# Side-chain replacements in an antibody against TrfB

The target is a TrfB transcriptional repressor protein domain-containing protein from Pseudomonadota.

Target sequence: MAKTPTMTADEFEALRPRLRRLALDTVDIARAVLVDGMTPPDVAARYGMTRQRVHGIVKRFRAAAQEVPTGWRRVEVWLPPEMAAQVKAMADKARSDHASSGSSGVSE

Starting antibody Fv, with heavy (H:) and light (L:) chains each numbered sequentially: VH: QITLKESGPTLVKPTQTLTLTCTVSGFSLTSYTIHWIRQPPGKALEWLGVIYDKGEKGYNAAFMSRLTITKDNSKNQVVLTMNNMDPVDTATYYCARSEPLRGRSDYWGQGTLVTVSS VL: DIQMTQSPSSLSASVGDRVTITCKASQDVDYGLAWYQQKPGKAPKLLIYDATTLYTGVPDRFSGSGYGTDFTFTISSLQPEDIATYFCQQYLEYPYTFGQGTKLEIK

Predicted structure:
């Protein structure tokens, strides 16, 4: 692999809610590589950890990025039960339509 | 010599607030992270929370509503405050250090047993 | 929360034996796993970090392997001073969680 891809700070922060349980130190390792452009060996040396640990963390963030289409947003709101069910159904359908079409099929 | 020592009351009544102090020596709190961990008798260790070298905090959600961790860098002290103690909170309480961004703990205090009973 | 399950919960072995303890995570923790030794009445000591790396000053008869959810801790040749409880810890996600421990005795 010739190059480690980077992302903007805004793109990185958009991913973090999907990985909410990660410890702050885990998130900071990923940010150092993906946003700040440090190489995994440099992060490992600077923070005294193994390159394997750094690579594993970065891989987890890249996998999350691949599962979510560009431009999608996470929404967190309180709704009446019937409306919450409708929103969940819309979200499920959007994910299903994306997975089967590969380039996005709008469905209503 | 790197040391951590937990101090505070060994007996607390239910509903009272526990305050434990971790006094450190041989390193600076501005350069190291401190964790609080407890071990109920005969049970697994439970992580309570962390205060980072720069002052950010992380808490175990199970305790977050009644747990506060603070520190005073100049006094080499980290303080655990836990409200509304219950007999199930009886445990040996440890403080432990780690370098930032490592998550594992290289030096631990000896621990202090806190008993919660009337 | 990520549950850490150790096997066995206790173990009796002879000096010189190869000892193996396993730790299973309920979710993938990558390499974010450590092994500790705790002797009765004493503070825990770090032995292995990032699943496989020996901590400074730890004898090389201790080793760790694994990735993801299945981890193994090995003592290649058990010594009398290795009487202790051994436990794993994951530190990928909050809350950090610990295995219940394996009590090791020498027979």
């Amino acid at each position: 692999m010739a190059k480690t891809p980077t992302m903007t700070a805004d793109e990185f922060e958009a991913l973090r809610p999907r990985l909410r349980r990660l410890a702050l130190d885990t998130v900071d390792i990923a940010r150092a590589v993906l946003v700040d452009g440090m190489t995994p060996p440099d992060v490992a040396a600077r923070y005294g950890m193994t390159r394997q640990r750094v690579h594993g963390i970065v891989k987890r963030f890249r996998a999350a990025a691949q599962e979510v289409p560009t431009g999608w947003r996470r929404v967190e709101v309180w709704l009446p039960p019937e409306m919450a069910a409708q929103v969940k159904a819309m979200a499920d359908k959007a994910r299903s339509d994306h997975a089967s079409s590969g380039s996005s099929g709008v469905s209503e | 010599q790197i040391t951590l020592k937990e101090s505070g009351p060994t007996l607390v009544k239910p509903t009272q607030t526990l305050t434990l102090t971790c006094t450190v020596s041989g390193f600076s709190l501005t350069s190291y992270t401190i964790h609080w961990i407890r071990q109920p008798p005969g049970k697994a260790l439970e992580w309570l929370g962390v205060i980072y070298d720069k002052g950010e905090k992380g808490y175990n959600a199970a305790f977050m509503s009644r747990l506060t961790i603070t520190k005073d860098n100049s006094k080499n002290q980290v303080v655990l405050t836990m409200n509304n103690m219950d007999p199930v909170d009886t445990a040996t309480y440890y403080c432990a250090r780690s370098e930032p961004l490592r998550g594992r703990s290289d030096y631990w205090g000896q621990g202090t047993l806190v008993t919660v009973s009337s | 929360d990520i549950q850490m399950t150790q096997s066995p919960s206790s173990l009796s072995a002879s000096v010189g034996d190869r000892v193996t303890i396993t730790c299973k995570a309920s979710q993938d923790v990558d390499y974010g796993l450590a092994w500790y030794q705790q002797k009765p009445g004493k503070a825990p000591k770090l032995l292995i970090y990032d699943a496989t790396t020996l901590y400074t000053g730890v004898p090389d008869r201790f080793s760790g392997s694994g990735y993801g959810t299945d981890f193994t801790f090995t003592i290649s040749s058990l010594q009398p001073e290795d009487i202790a409880t051994y436990f794993c810890q994951q530190y990928l996600e909050y809350p950090y969680t610990f295995g219940q421990g394996t009590k090791l005795e020498i027979k």

All structures here are computed, so every effect on binding is a prediction, not a measurement.

## Trial 1: H:Tyr52Trp

Following H:Tyr52Trp, the antibody is predicted to bind far more weakly than its parent, the starting design. The CDR-H2 tyrosine rests against target Leu24 and Asp25. The larger indole may not fit there, but the variant has no reliable pose in which to check this.

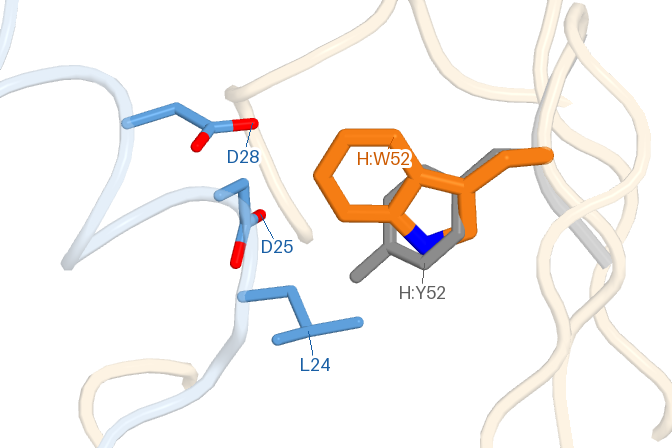
H:Tyr52Trp, with the old side chain in gray, the new one in orange, and target Leu24, Asp25 and Asp28 in blue. These views use one predicted model apiece and draw its polar contacts as dashes; the text follows the consensus of the predictions, so the two can differ.

## Trial 2: L:Leu92Ala

Should L:Leu92Ala be made, recognition of the target is expected to continue about unaltered. This CDR-L3 leucine touches target Leu22 and Arg60, and its backbone hydrogen-bonds to target Ala23 and Thr26. Alanine keeps only the Arg60 contact. Polar contacts shift elsewhere, and a new salt bridge from L:Glu93 to target Arg60 may help offset the losses. The parent stays.

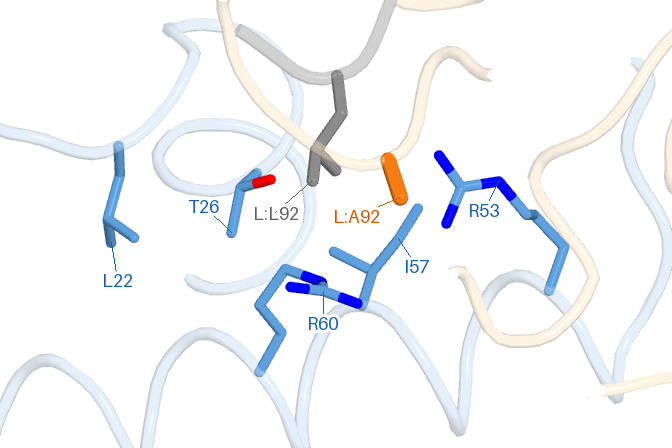
L:Leu92Ala beside target Leu22, Thr26 and Arg60.

## Trial 3: L:Tyr94Ala

After L:Tyr94Ala, the antibody is predicted to bind more loosely. In CDR-L3, the tyrosine pairs backbones with target Arg21, lies against target Ala23 and hydrogen-bonds to the backbone of target Leu24. The variant cannot be placed with confidence, so losing the ring's contacts is only a plausible cause.

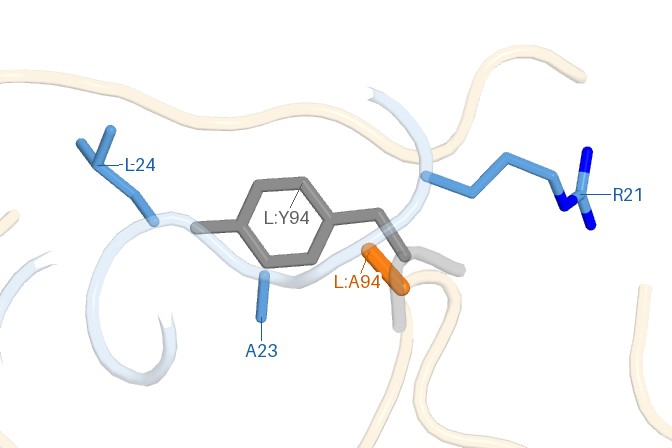
L:Tyr94Ala with target Arg21, Ala23 and Leu24.

## Trial 4: L:Leu92His

With L:Leu92His, computed binding comes out far weaker than for the parent. A polar ring replaces the leucine beside target Leu22 and Arg60, and no dependable pose emerges. Since alanine is tolerated, the cost probably lies in what histidine introduces, perhaps ring nitrogens without hydrogen-bond partners.

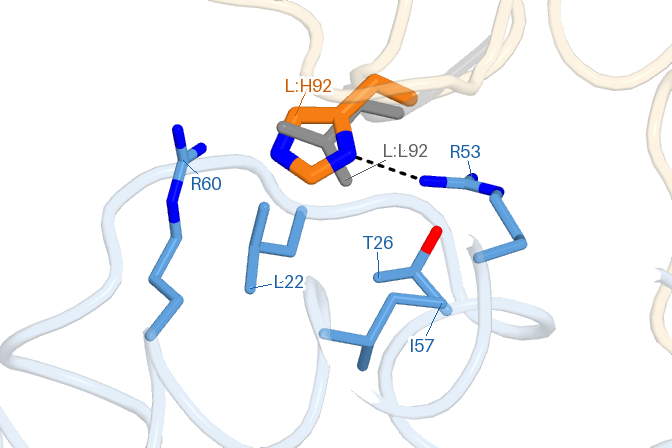
L:Leu92His near target Leu22, Thr26 and Arg60.

## Trial 5: L:Glu93Phe

Judged against the parent, L:Glu93Phe confers improved predicted binding. Both side chains sit in CDR-L3 against target Arg21 and Leu22, but a flat, nonpolar ring probably covers the leucine and the arginine's hydrocarbon stem better than a carboxylate does. Next door, L:Leu92 shifts its packing from target Leu22 to Thr26 and Ile57. This variant becomes the parent.

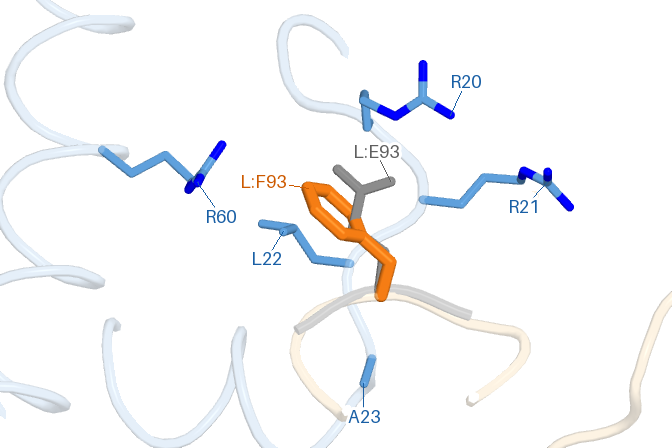
L:Glu93Phe beside target Arg21 and Leu22.

## Trial 6: H:Arg104Ala

Following H:Arg104Ala, the antibody is predicted to bind far more strongly. The CDR-H3 arginine hydrogen-bonds to the backbone of target Gly48, but it also holds a positive charge close to target Arg53. Alanine makes no lasting contact with the target. Relief of the repulsion seems to outweigh the lost bond, so a residue can apparently cost more than its contacts earn. The replacement is carried forward.

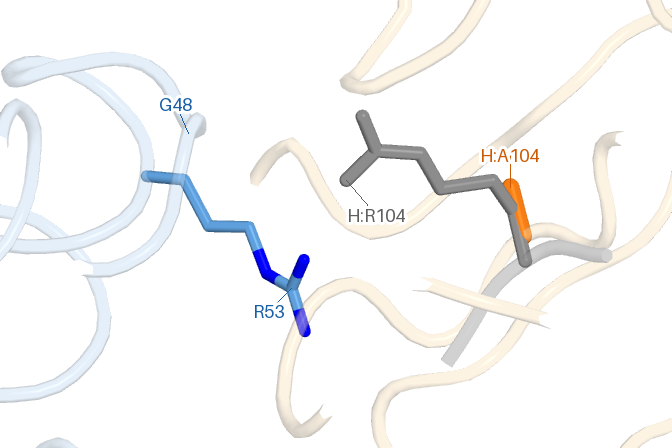
H:Arg104Ala with target Gly48 and Arg53.

## Trial 7: H:Leu101Gly

Should H:Leu101Gly be made, recognition is expected to deteriorate. This CDR-H3 leucine nestles among target Asp25, Asp28, Ile29 and Tyr47. Glycine offers backbone hydrogen bonds to target Tyr47 and Arg53 but has no side chain to fill the space, and it may also loosen the loop. Leucine stays.

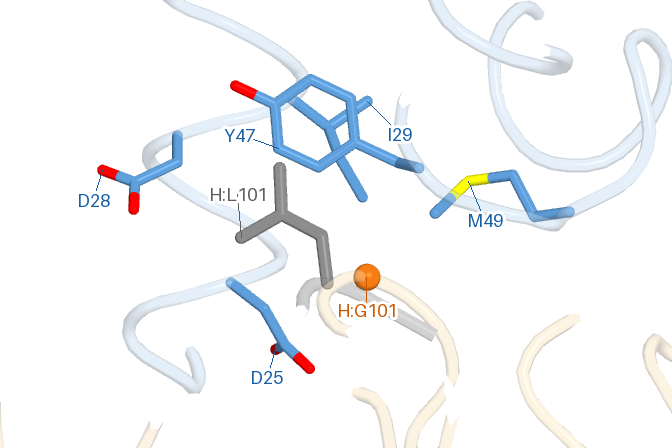
H:Leu101Gly among target Asp25, Asp28, Ile29 and Tyr47.

## Trial 8: L:Leu92Phe

After L:Leu92Phe, the modelled antibody likely binds tighter. Phenylalanine preserves the backbone bonds to target Ala23 and Thr26 and the packing against target Leu22 and Thr26, while exchanging target Ile57 for Arg60. L:Asp28 and L:Asp30 also settle against target Arg60 and Gly56, respectively. Read alongside histidine, this suggests that a ring suits the site if it is nonpolar. This variant is the new parent.

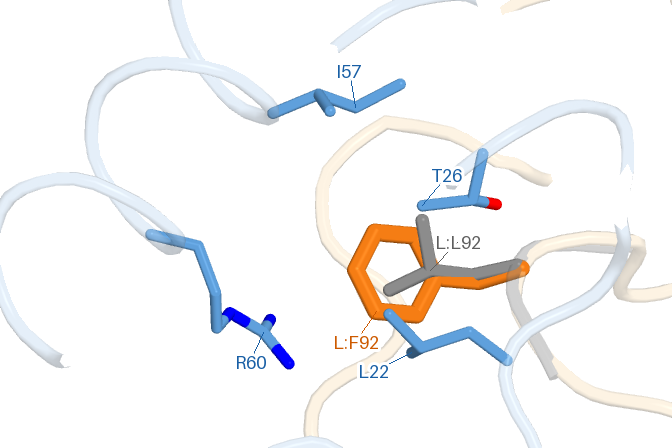
L:Leu92Phe with target Leu22, Thr26, Ile57 and Arg60.

## Trial 9: L:Val29Leu

With L:Val29Leu, predicted binding comes out about equal to the parent's. Either CDR-L1 residue only grazes target Arg60, so the extra carbon appears to find nothing useful to touch. Valine is kept.

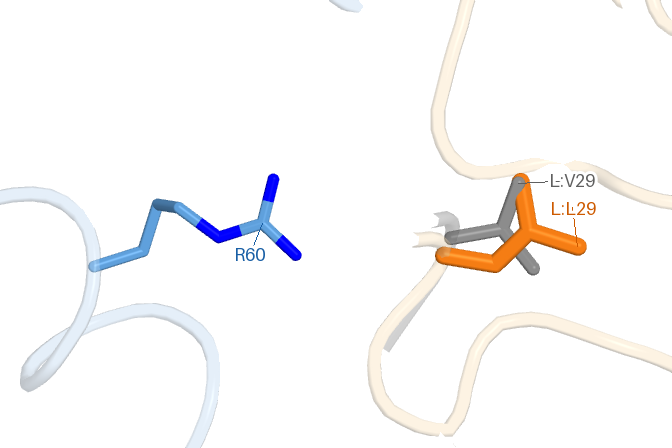
L:Val29Leu near target Arg60.

## Trial 10: L:Thr52Tyr

Judged against the parent, L:Thr52Tyr confers diminished predicted binding. The CDR-L2 threonine scarcely reaches target Gln52, whereas tyrosine lies against it and forms a hydrogen bond. However, H:Leu101 loses its backbone bond to target Tyr47, and H:Arg102 its packing against target Gly48. The local gain may come at a greater cost to CDR-H3.

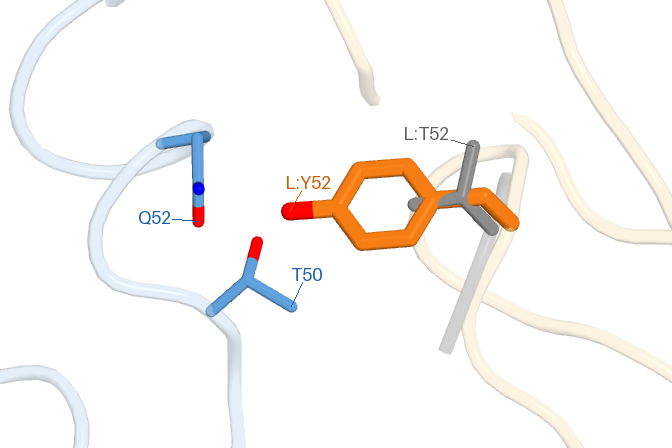
L:Thr52Tyr beside target Thr50 and Gln52.

## Trial 11: H:Gly103Tyr

Following H:Gly103Tyr, the antibody is predicted to bind far more weakly. Glycine just brushes target Asp25, while tyrosine presses against both it and target Arg53. Earlier in the same loop, H:Glu99 loses contact with target Gly48, and target Tyr47 loses its packing with H:Pro100 and its backbone bond to H:Leu101. The added bulk probably pushes CDR-H3 out of position.

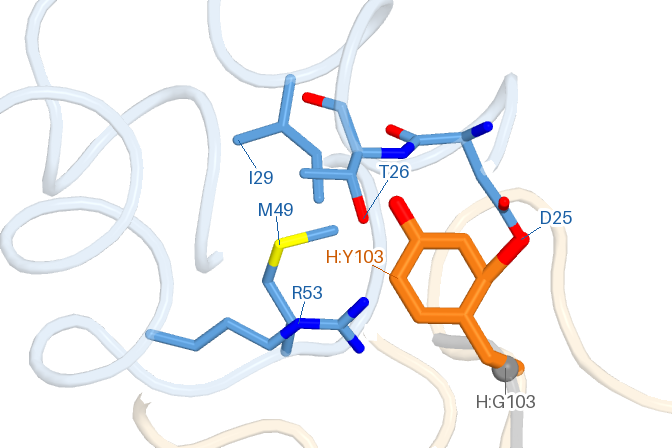
H:Gly103Tyr with target Asp25 and Arg53.

## Trial 12: H:Arg102Gln

Should H:Arg102Gln be made, recognition is expected to deteriorate sharply. Glutamine still hydrogen-bonds to target Gly48 and Arg53, but the arginine's packing against Gly48 disappears, as does the backbone bond between H:Leu101 and target Tyr47. The long side chain may help seat CDR-H3. Compared with H:Arg104, this shows that two arginines in one loop can play very different roles.

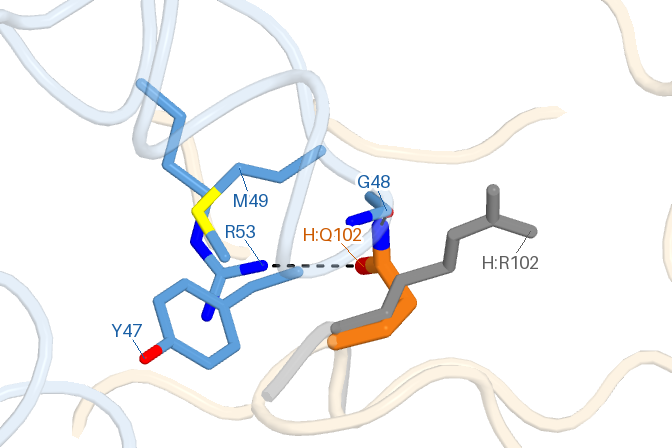
H:Arg102Gln near target Tyr47, Gly48 and Arg53.

## Trial 13: L:Phe93Ile

After L:Phe93Ile, the antibody is predicted to bind much more loosely. Isoleucine still touches target Arg21 and Leu22. At target Arg60, L:Asp28 loses its backbone bond and packing, while L:Asp30 gains a contact. These shifts only partly explain so large a drop. Hydrophobicity alone seems insufficient, and the ring's shape probably matters.

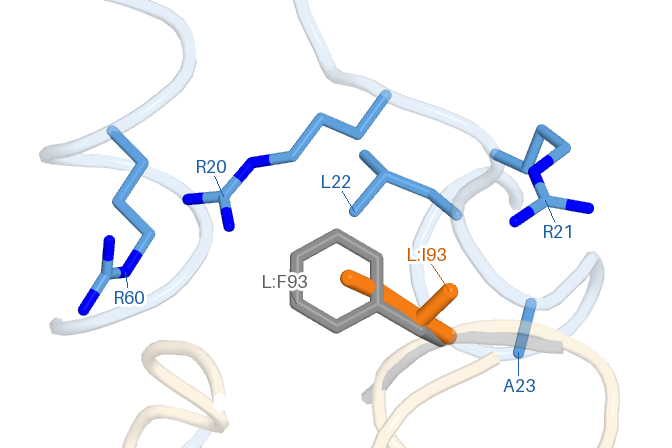
L:Phe93Ile with target Arg21, Leu22 and Arg60.

## Trial 14: L:Tyr91Trp

With L:Tyr91Trp, computed binding comes out far weaker than for the parent. Both rings lie against target Arg53 from CDR-L3, but tryptophan costs the same CDR-H3 contacts with target Tyr47 and Gly48 that are lost in trial 11. The larger ring may crowd the neighboring heavy-chain loop.

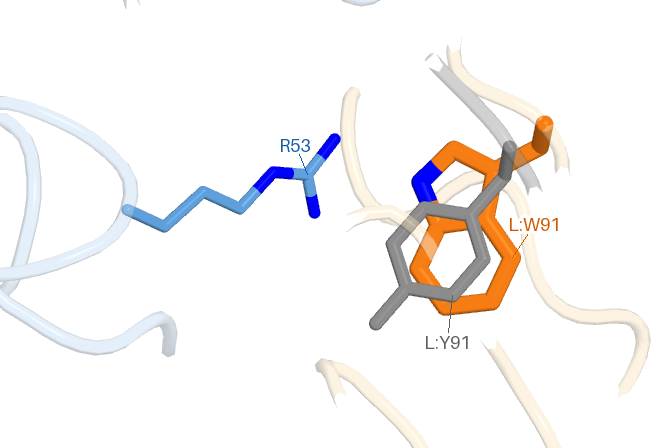
L:Tyr91Trp beside target Arg53.

## Trial 15: L:Tyr94Leu

Judged against the parent, L:Tyr94Leu confers diminished predicted binding. Leucine retains the backbone bond to target Arg21 and the contact with target Ala23, but it misses target Leu24, and some heavy-chain packing also lapses. With alanine falling short too, the position seems to need tyrosine's reach.

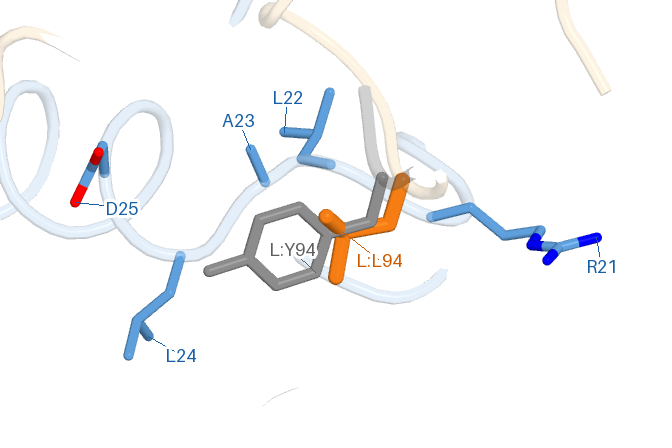
L:Tyr94Leu near target Arg21, Ala23 and Leu24.

## Trial 16: H:Leu101Gly

Following H:Leu101Gly, now in a parent carrying L:Phe92, the antibody is predicted to bind far more weakly. As in trial 7, glycine makes backbone bonds but gives up the packing against target Asp25, Asp28, Ile29 and Tyr47. This time H:Pro100 and H:Arg102 also stop resting on target Tyr47 and Gly48, respectively, which may explain the larger penalty.

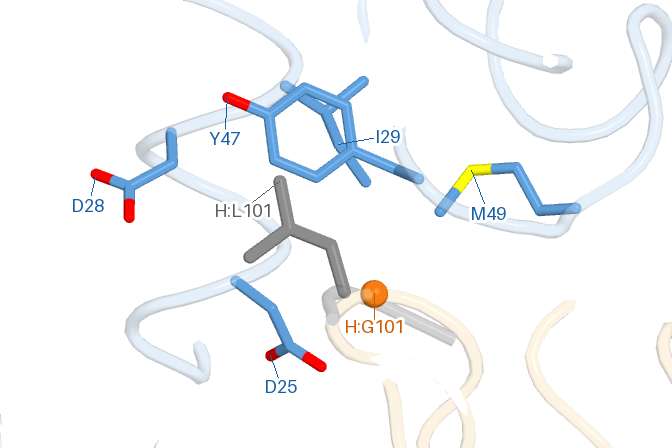
H:Leu101Gly with target Asp25, Asp28, Ile29 and Tyr47.

## What the target wants from a binder

The best design is that of trial 8, H:Arg104Ala/L:Leu92Phe/L:Glu93Phe, which is predicted to bind far better than the starting antibody.

Its sequence: VH: QITLKESGPTLVKPTQTLTLTCTVSGFSLTSYTIHWIRQPPGKALEWLGVIYDKGEKGYNAAFMSRLTITKDNSKNQVVLTMNNMDPVDTATYYCARSEPLRGASDYWGQGTLVTVSS VL: DIQMTQSPSSLSASVGDRVTITCKASQDVDYGLAWYQQKPGKAPKLLIYDATTLYTGVPDRFSGSGYGTDFTFTISSLQPEDIATYFCQQYFFYPYTFGQGTKLEIK

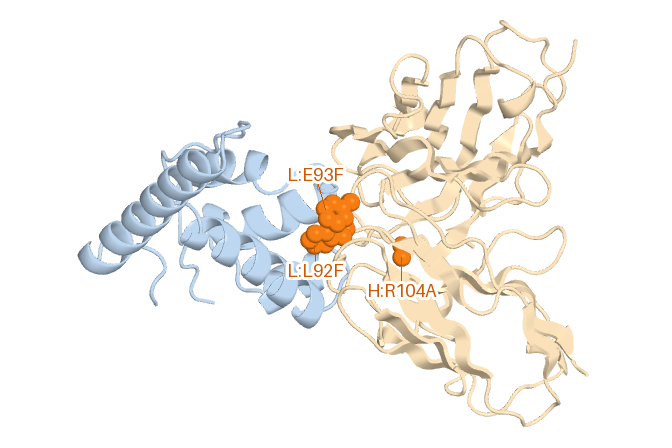
The whole final complex, with the target in pale blue, the antibody in pale orange and the side chains of H:Arg104Ala/L:Leu92Phe/L:Glu93Phe as orange spheres.

The predictions favor an interface carried mainly by CDR-L3 and CDR-H3. Along target Arg21 to Thr26, they favor aromatic side chains supported by backbone hydrogen bonds: nonpolar rings at L:Phe92 and L:Phe93, followed by L:Tyr94. In CDR-H3, they favor the hydrophobic H:Leu101 against target Ile29 and Tyr47, the long H:Arg102 over target Gly48, and small, uncharged residues at H:Gly103 and H:Ala104. L:Asp50 and L:Asp28 form salt bridges with target Arg53 and Arg60, respectively, although no trial tests their worth.

The predictions disfavor a positive charge at H:104, close to target Arg53, as well as histidine at L:92 and aliphatic substitutes for the rings at L:93 and L:94. They also disfavor larger aromatic side chains at H:52, H:103, L:52 and L:91. A new contact appears worth having only if the rest of the interface, especially the hold of CDR-H3 on target Tyr47 and Gly48, stays in place.